The target is a bacterial DUF86 domain-containing protein.

Target sequence: MDTALIEKKLAFIQTCVRELKELADPERLAIDVRERRFVEHTLQLAIQAALDAASHWVSARRLGEPETNRALFTMLAEDHVIDRELGETLAAMAGLRNILVHGYQTVNTDKLRDILDHHLGDFERFSAALHASMQYAQRP

Starting binder sequence: MSKKQKKKNKRDRKEAKKLLNSFIKEAKANPNYSKQALEEAQELLKQVDSAENPELHVDQGVYMKWLYKDEAKRKQ

Computed backbone of the complex, before any changes:
């Protein structure tokens, strides 16, 4: 298992979350395209980093071949890295990332605001849970 | 389009329809869901059969269901 790669992805998630907490202005999402694009892009990067970390864990633990990005977080929940509720949340985030990357329609700004107001902590919970699982896996 | 991709698309359309119909039933039964939840799910369901990328419709349904369910919980 390449723990340095996973740690790098977790550090990047924390950078994205910090930037959203410090720089995002939810009141400007509906009226400032630069604000909306900053929030959308930074969320997409955080979600992608979480997917990358999960993918490496799934591969290193030989948990199987995920058919979709959403499946990665279900596999982590089944491996007891994260609880079921967090797994469902992150699977929804994987869906959001695909909409942001491949969709031709903008995401509703109320939905982006909801994530900023209530769900940035989910990325922190993910990082803590995966970090703890790596520490346990390294024990002699 | 390959046989593998056609089979996956058929599977994804079925999954998207199942997800959206189940959510519509839930949203009709629970007044804590916003009016937008039902309207958005019904609109997405209309699009599934003609979708060029039905996996994206599954993704959209999963995200929408999660978002509106989370919102409804906060209104209790």

All structures and binding outcomes here were computed by a model, and none was measured.

Round 1 changed leucine 67 to phenylalanine in the binder's third helix, and the variant was predicted to stick to the target better than the starting design. Both side chains rested against the target's Lys111 and Asp114, so the contacts did not explain the gain. This variant became the current lead.

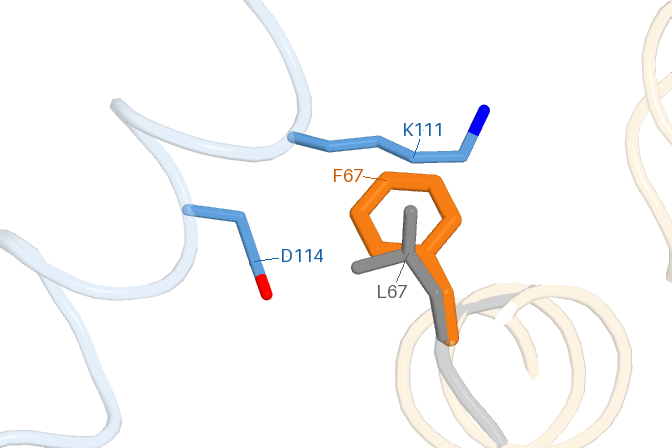
Leucine 67 to phenylalanine beside the target's Lys111 and Asp114, with the old side chain gray, the new one orange and target residues blue. Throughout, dashed lines are the polar contacts of just the one model drawn; the text follows the consensus of the predictions, so the two can differ.

Round 2 changed glycine 61 to valine, tyrosine 63 to phenylalanine and aspartate 70 to asparagine, and the binder was expected to bind more avidly. Phe63 kept the tyrosine's contacts with the target's Ala92, Leu96 and Lys111 and added Ile99 and Ile115, which the binder's Trp66 now also reached. Losing a hydroxyl plausibly suited this greasy patch. Asn70 gave up a hydrogen bond to the target's His119 but stayed against it, and removed a negative charge near the target's Asp114. Position 61 remained off the interface. No single change could be credited, and all three entered the current lead.

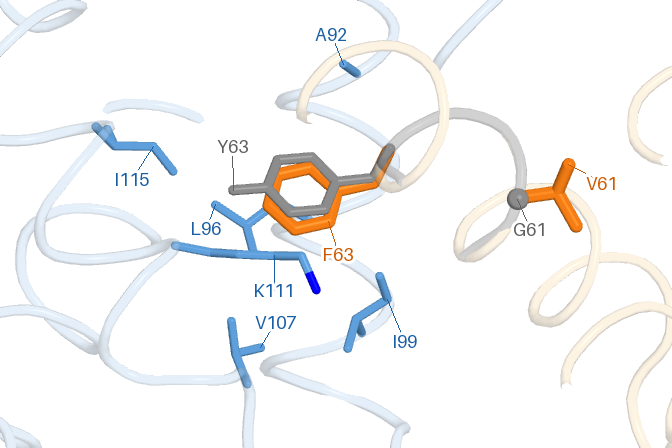
Tyrosine 63 to phenylalanine and glycine 61 to valine, with the target's Ala92, Leu96, Ile99 and Ile115.

Round 3 combined valine 58 to glutamate, glutamine 60 to threonine and phenylalanine 63 to threonine, and the predicted verdict was strongly destabilizing for binding. The model could not place the binder reliably, so new contacts were unreadable. Replacing Phe63 with a small polar residue may have left the target's hydrophobic patch uncovered, though the other changes could have contributed. The set was discarded.

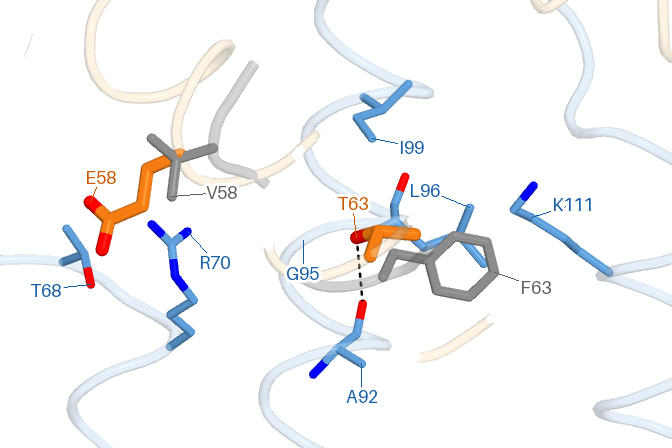
Phenylalanine 63 to threonine and valine 58 to glutamate, with the target's Arg70, Ala92, Leu96 and Ile99.

According to the prediction for round 4, changing glutamate 55 to aspartate, leucine 56 to isoleucine and valine 58 to proline made the binder far worse at holding the target. Leu56 had nestled against the target's Asn98, Ile99 and His102, whereas Ile56 found no lasting partner. The binder's Asp55 and Gln60 now met the target's Tyr104, suggesting a shifted pose, perhaps because proline distorted the helix. None was kept.

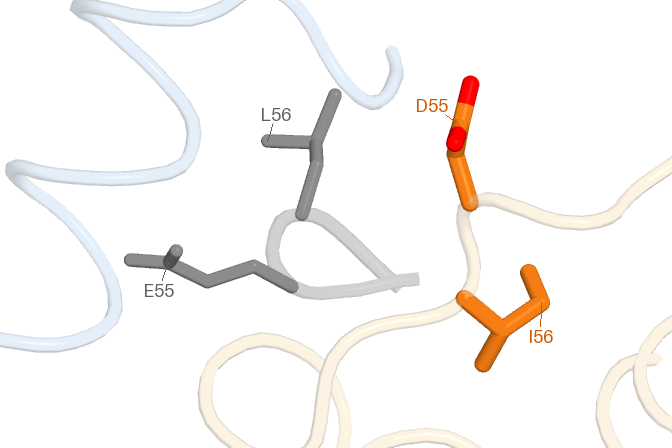
Leucine 56 to isoleucine and glutamate 55 to aspartate, with the old binder overlaid on the new pose and no target residue near enough to draw.

In round 5, the binder bearing lysine 8 to arginine performed like the current lead in the model. This first-helix position kept its charge and made no persistent target contact either way. Lys8 stayed.

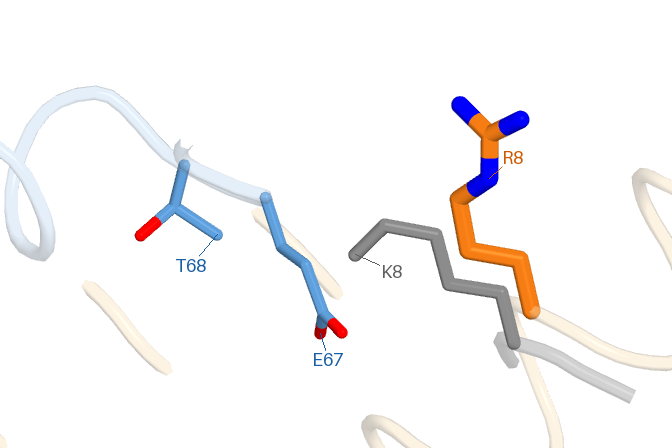
Lysine 8 to arginine, with the target's Glu67 and Thr68.

Round 6 changed phenylalanine 67 to tyrosine, and the variant was predicted to stick about as well as the current lead. The ring still lay against the target's Lys111 and Asp114, and its hydroxyl gained no evident partner. Phe67 was retained.

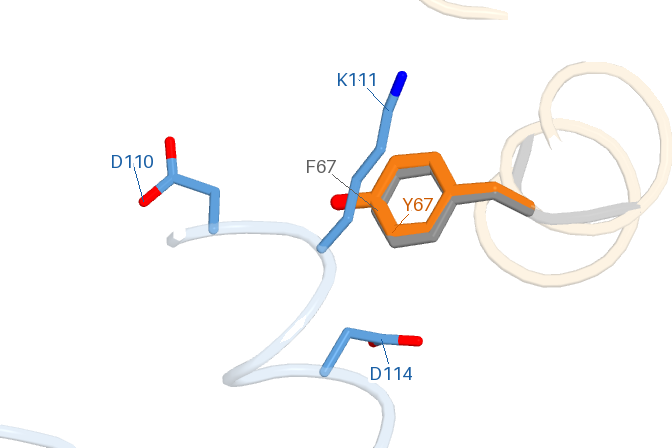
Phenylalanine 67 to tyrosine, with the target's Asp110, Lys111 and Asp114.

With lysine 18 to serine in round 7, the binder was expected to bind much as before. Neither side chain engaged the target from this first-helix site, and the change was dropped.

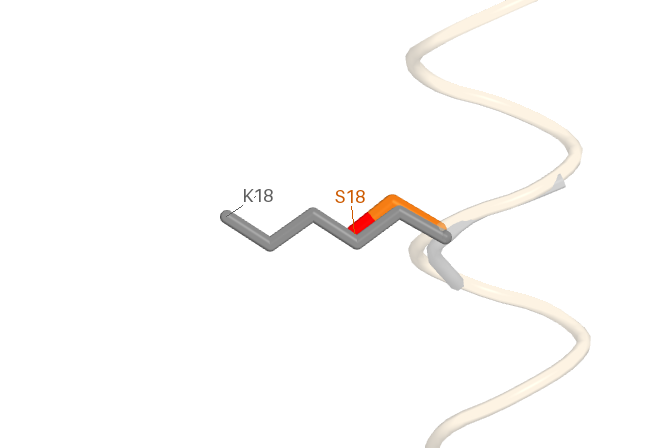
Lysine 18 to serine, with no target residue near enough to draw.

The change in round 8 was lysine 73 to glutamate, and the computed verdict was neutral for binding. Lys73 had only grazed the target's Glu85, which probably explained why reversing its charge and losing that contact mattered little. The current lead stood.

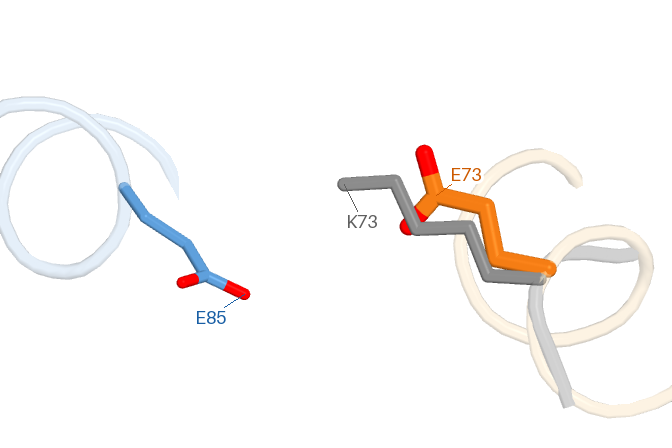
Lysine 73 to glutamate, with the target's Glu85.

In round 9, glutamate 55 to tyrosine, aspartate 59 to glutamate and lysine 69 to arginine together made the binder worse at holding the target, according to the prediction. Glu59 preserved the salt bridge to the target's Arg70 and the hydrogen bond to Asn98, but no longer fitted snugly against Asn98. Tyr55 settled on the target's Thr68, Arg69 lost a faint contact with Glu88, and the binder's Trp66 left Ile115. The longer acid may have nudged the helix, though it was not tested alone. The set was rejected.

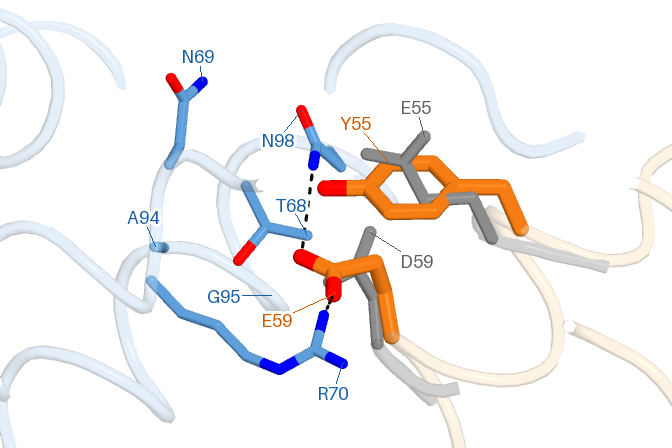
Aspartate 59 to glutamate and glutamate 55 to tyrosine, with the target's Thr68, Arg70, Gly95 and Asn98.

The round 10 binder, bearing glutamate 40 to serine, leucine 56 to arginine and asparagine 70 to tryptophan, underperformed the current lead in the model. Ser40, in the second helix, lost the salt bridge to the target's Lys111. Arg56 kept the target's His102 but left Asn98 and Ile99. Trp70 added the target's Glu85, and the binder's Tyr68 gained a hydrogen bond to Lys111, apparently without repaying those losses. None was carried forward.

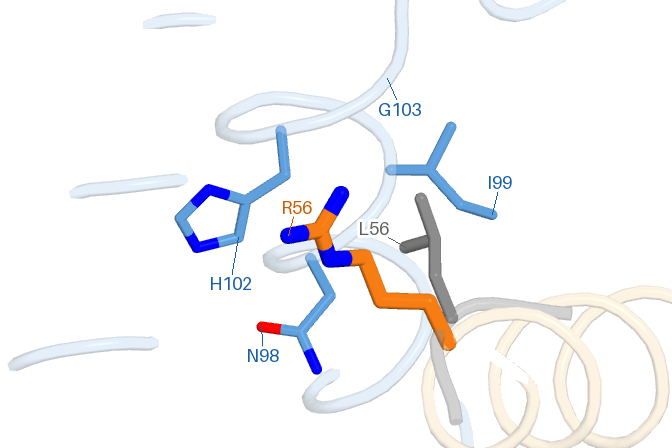
Leucine 56 to arginine, with the target's Asn98, Ile99 and His102.

Round 11 changed phenylalanine 67 to isoleucine, and the variant was predicted to stick about as well as the current lead. Ile67 still leaned on the target's Lys111 and Asp114, suggesting that a ring was unnecessary. Phe67 remained.

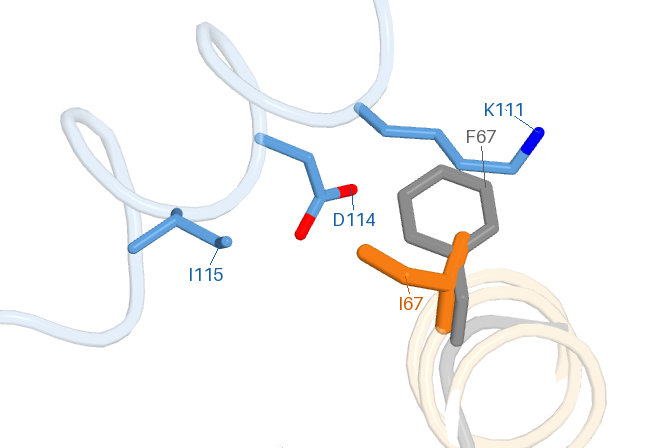
Phenylalanine 67 to isoleucine, with the target's Lys111, Asp114 and Ile115.

With valine 62 to threonine in round 12, the expected avidity was about unchanged. Val62 had pressed against the target's Arg70, while the similarly shaped but more polar threonine only brushed Arg70, Ala91 and Ala92. The looser contact seemed to cost little, and Val62 stayed.

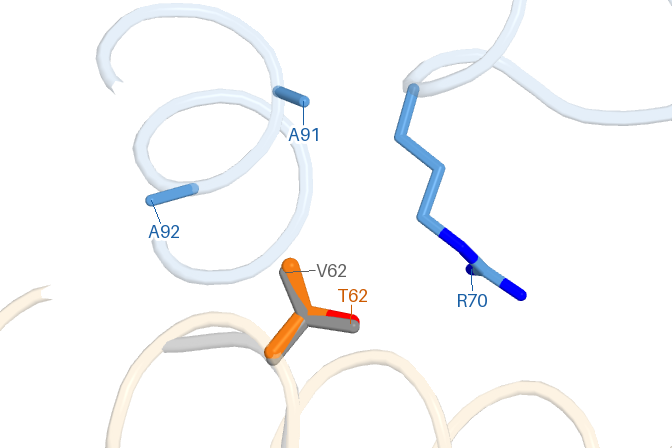
Valine 62 to threonine, with the target's Arg70, Ala91 and Ala92.

Round 13 changed tryptophan 66 to phenylalanine, with a predicted verdict of neutral for binding. The smaller ring lost the hydrogen bond to the target's Thr89 and the contact with Ile115, yet still covered Thr89, Ala92, Met93 and His119. That coverage seemed to matter more than the hydrogen bond. Trp66 was kept.

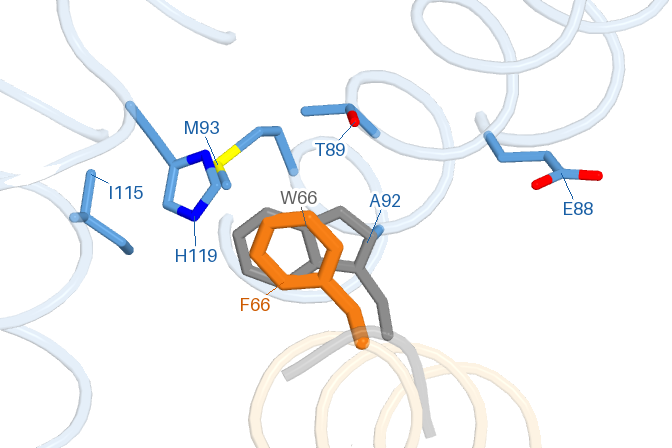
Tryptophan 66 to phenylalanine, with the target's Thr89, Ala92, Met93 and His119.

According to the prediction for round 14, phenylalanine 67 to glycine left the binder about equally good at holding the target. Glycine abandoned the target's Lys111 and Asp114, so those contacts appeared dispensable in this background, leaving the round 1 gain unexplained. The current lead was unchanged.

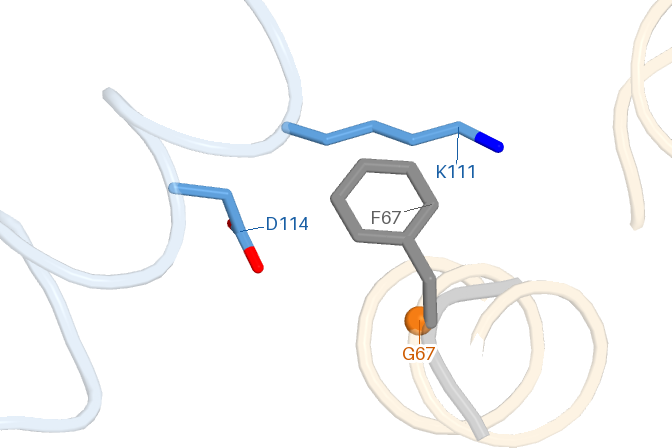
Phenylalanine 67 to glycine, with the target's Lys111 and Asp114.

In round 15, the binder bearing aspartate 59 to glutamine, asparagine 70 to threonine and lysine 73 to alanine was computed to underperform the current lead. Uncharged Gln59 lost both the salt bridge to the target's Arg70 and the hydrogen bond to Asn98, although the binder's Glu15 now paired with Arg70. Thr70 only skimmed the target's His119. Since position 73 had tolerated a charge reversal, positions 59 and 70 were the likelier causes. The set was discarded.

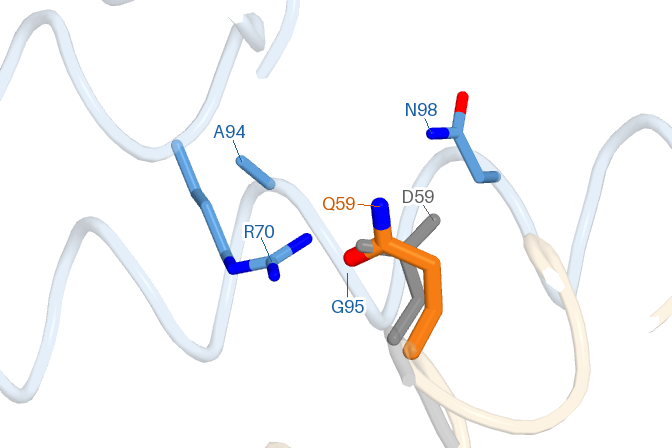
Aspartate 59 to glutamine, with the target's Arg70, Gly95 and Asn98.

Round 16 changed glutamine 60 to isoleucine, tryptophan 66 to histidine and asparagine 70 to serine, and the variant was predicted to stick worse than the current lead. Ile60 kept the contact with the target's Ile99. His66 still hydrogen-bonded to the target's Thr89 but no longer reached Met93, Ile115 or His119, and Ser70 hardly met His119. Read alongside round 13, this again suggested that hydrophobic coverage outweighed the hydrogen bond. None was kept.

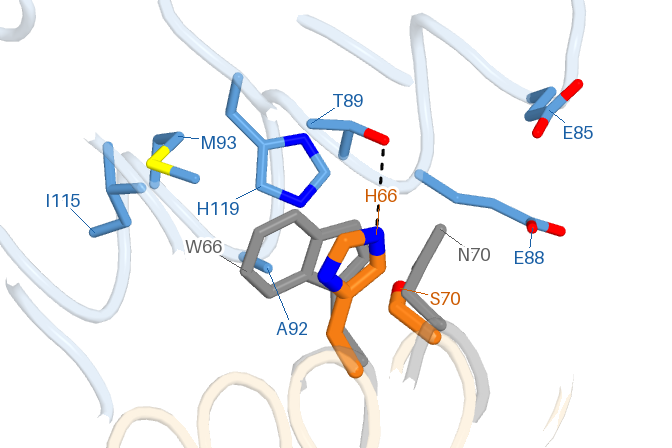
Tryptophan 66 to histidine and asparagine 70 to serine, with the target's Thr89, Met93, Ile115 and His119.

With glutamine 60 to arginine, phenylalanine 63 to leucine and phenylalanine 67 to tyrosine in round 17, the binder was expected to bind much as before. Leu63 lost the target's Ile99 and Ile115 but held Ala92, Leu96 and Lys111. Arg60 stayed on the target's Ile99, and Tyr67 added Asp110. A smaller hydrophobic residue at 63 thus seemed adequate in this combination. The current lead stood.

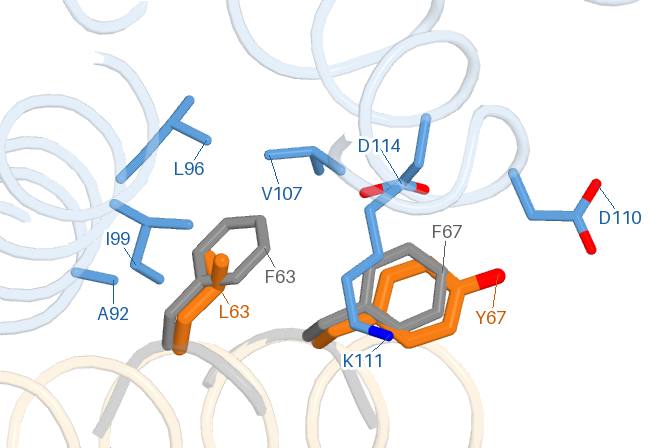
Phenylalanine 63 to leucine and phenylalanine 67 to tyrosine, with the target's Ala92, Leu96, Asp110 and Lys111.

Round 18 combined glutamate 15 to leucine, phenylalanine 67 to tyrosine and lysine 69 to arginine, and the computed verdict was neutral for binding. Position 15 stayed off the interface, Tyr67 kept the target's Lys111 and Asp114, and Arg69 gave up only a glancing contact with Glu88. These changes were not adopted.

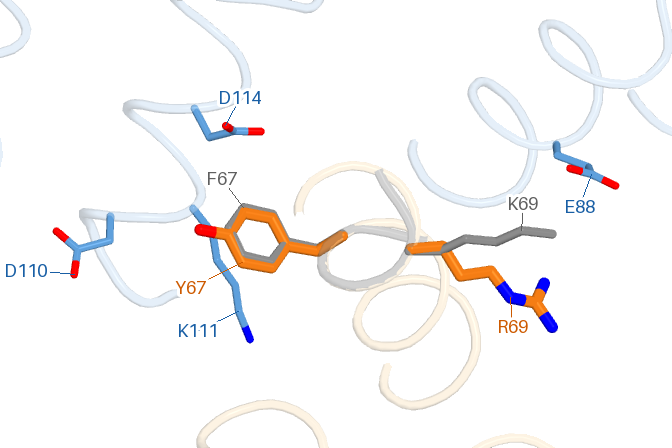
Phenylalanine 67 to tyrosine and lysine 69 to arginine, with the target's Glu88, Lys111 and Asp114.

The best design overall came from round 2 and carried Val61, Phe63, Phe67 and Asn70. It was predicted to bind far better than the starting design, through a confidently modelled interface.

Final binder sequence: MSKKQKKKNKRDRKEAKKLLNSFIKEAKANPNYSKQALEEAQELLKQVDSAENPELHVDQVVFMKWFYKNEAKRKQ

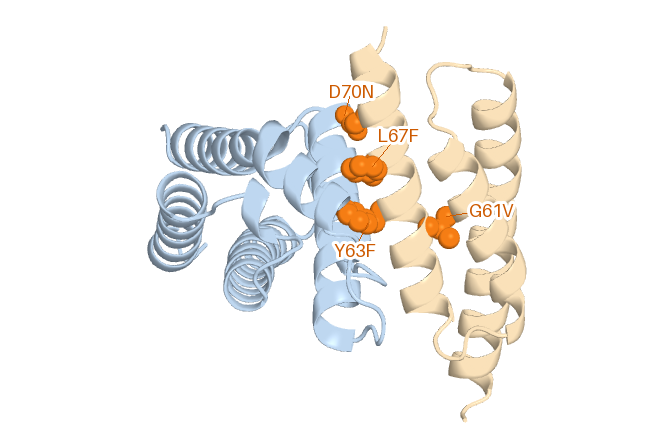
The whole final complex, with the target pale blue, the binder pale orange and side chains that differ from the start as orange spheres.

The predictions favored a binder whose third helix laid hydrophobic side chains across the target's helical face. Position 63 suited phenylalanine, or leucine in one combination, over the target's Ala92 and Leu96. Position 66 suited tryptophan or phenylalanine over the target's Thr89, Met93 and His119. The best design also placed Leu56 against the target's Ile99 and His102, the short acid Asp59 against Arg70 and Asn98, and neutral Asn70 against His119, though these three positions were varied only alongside others. Further salt bridges joined the binder's Arg11, Glu40 and Arg74 to the target's Glu67, Lys111 and Asp114, respectively. Binder positions 8, 18, 62, 67 and 73 tolerated the single changes tried on that design.

The predictions disfavored combinations that put smaller polar residues at binder positions 63 or 66, replaced Leu56 or Asn70, lengthened or neutralized Asp59, removed Glu40, or introduced proline into the binding helix.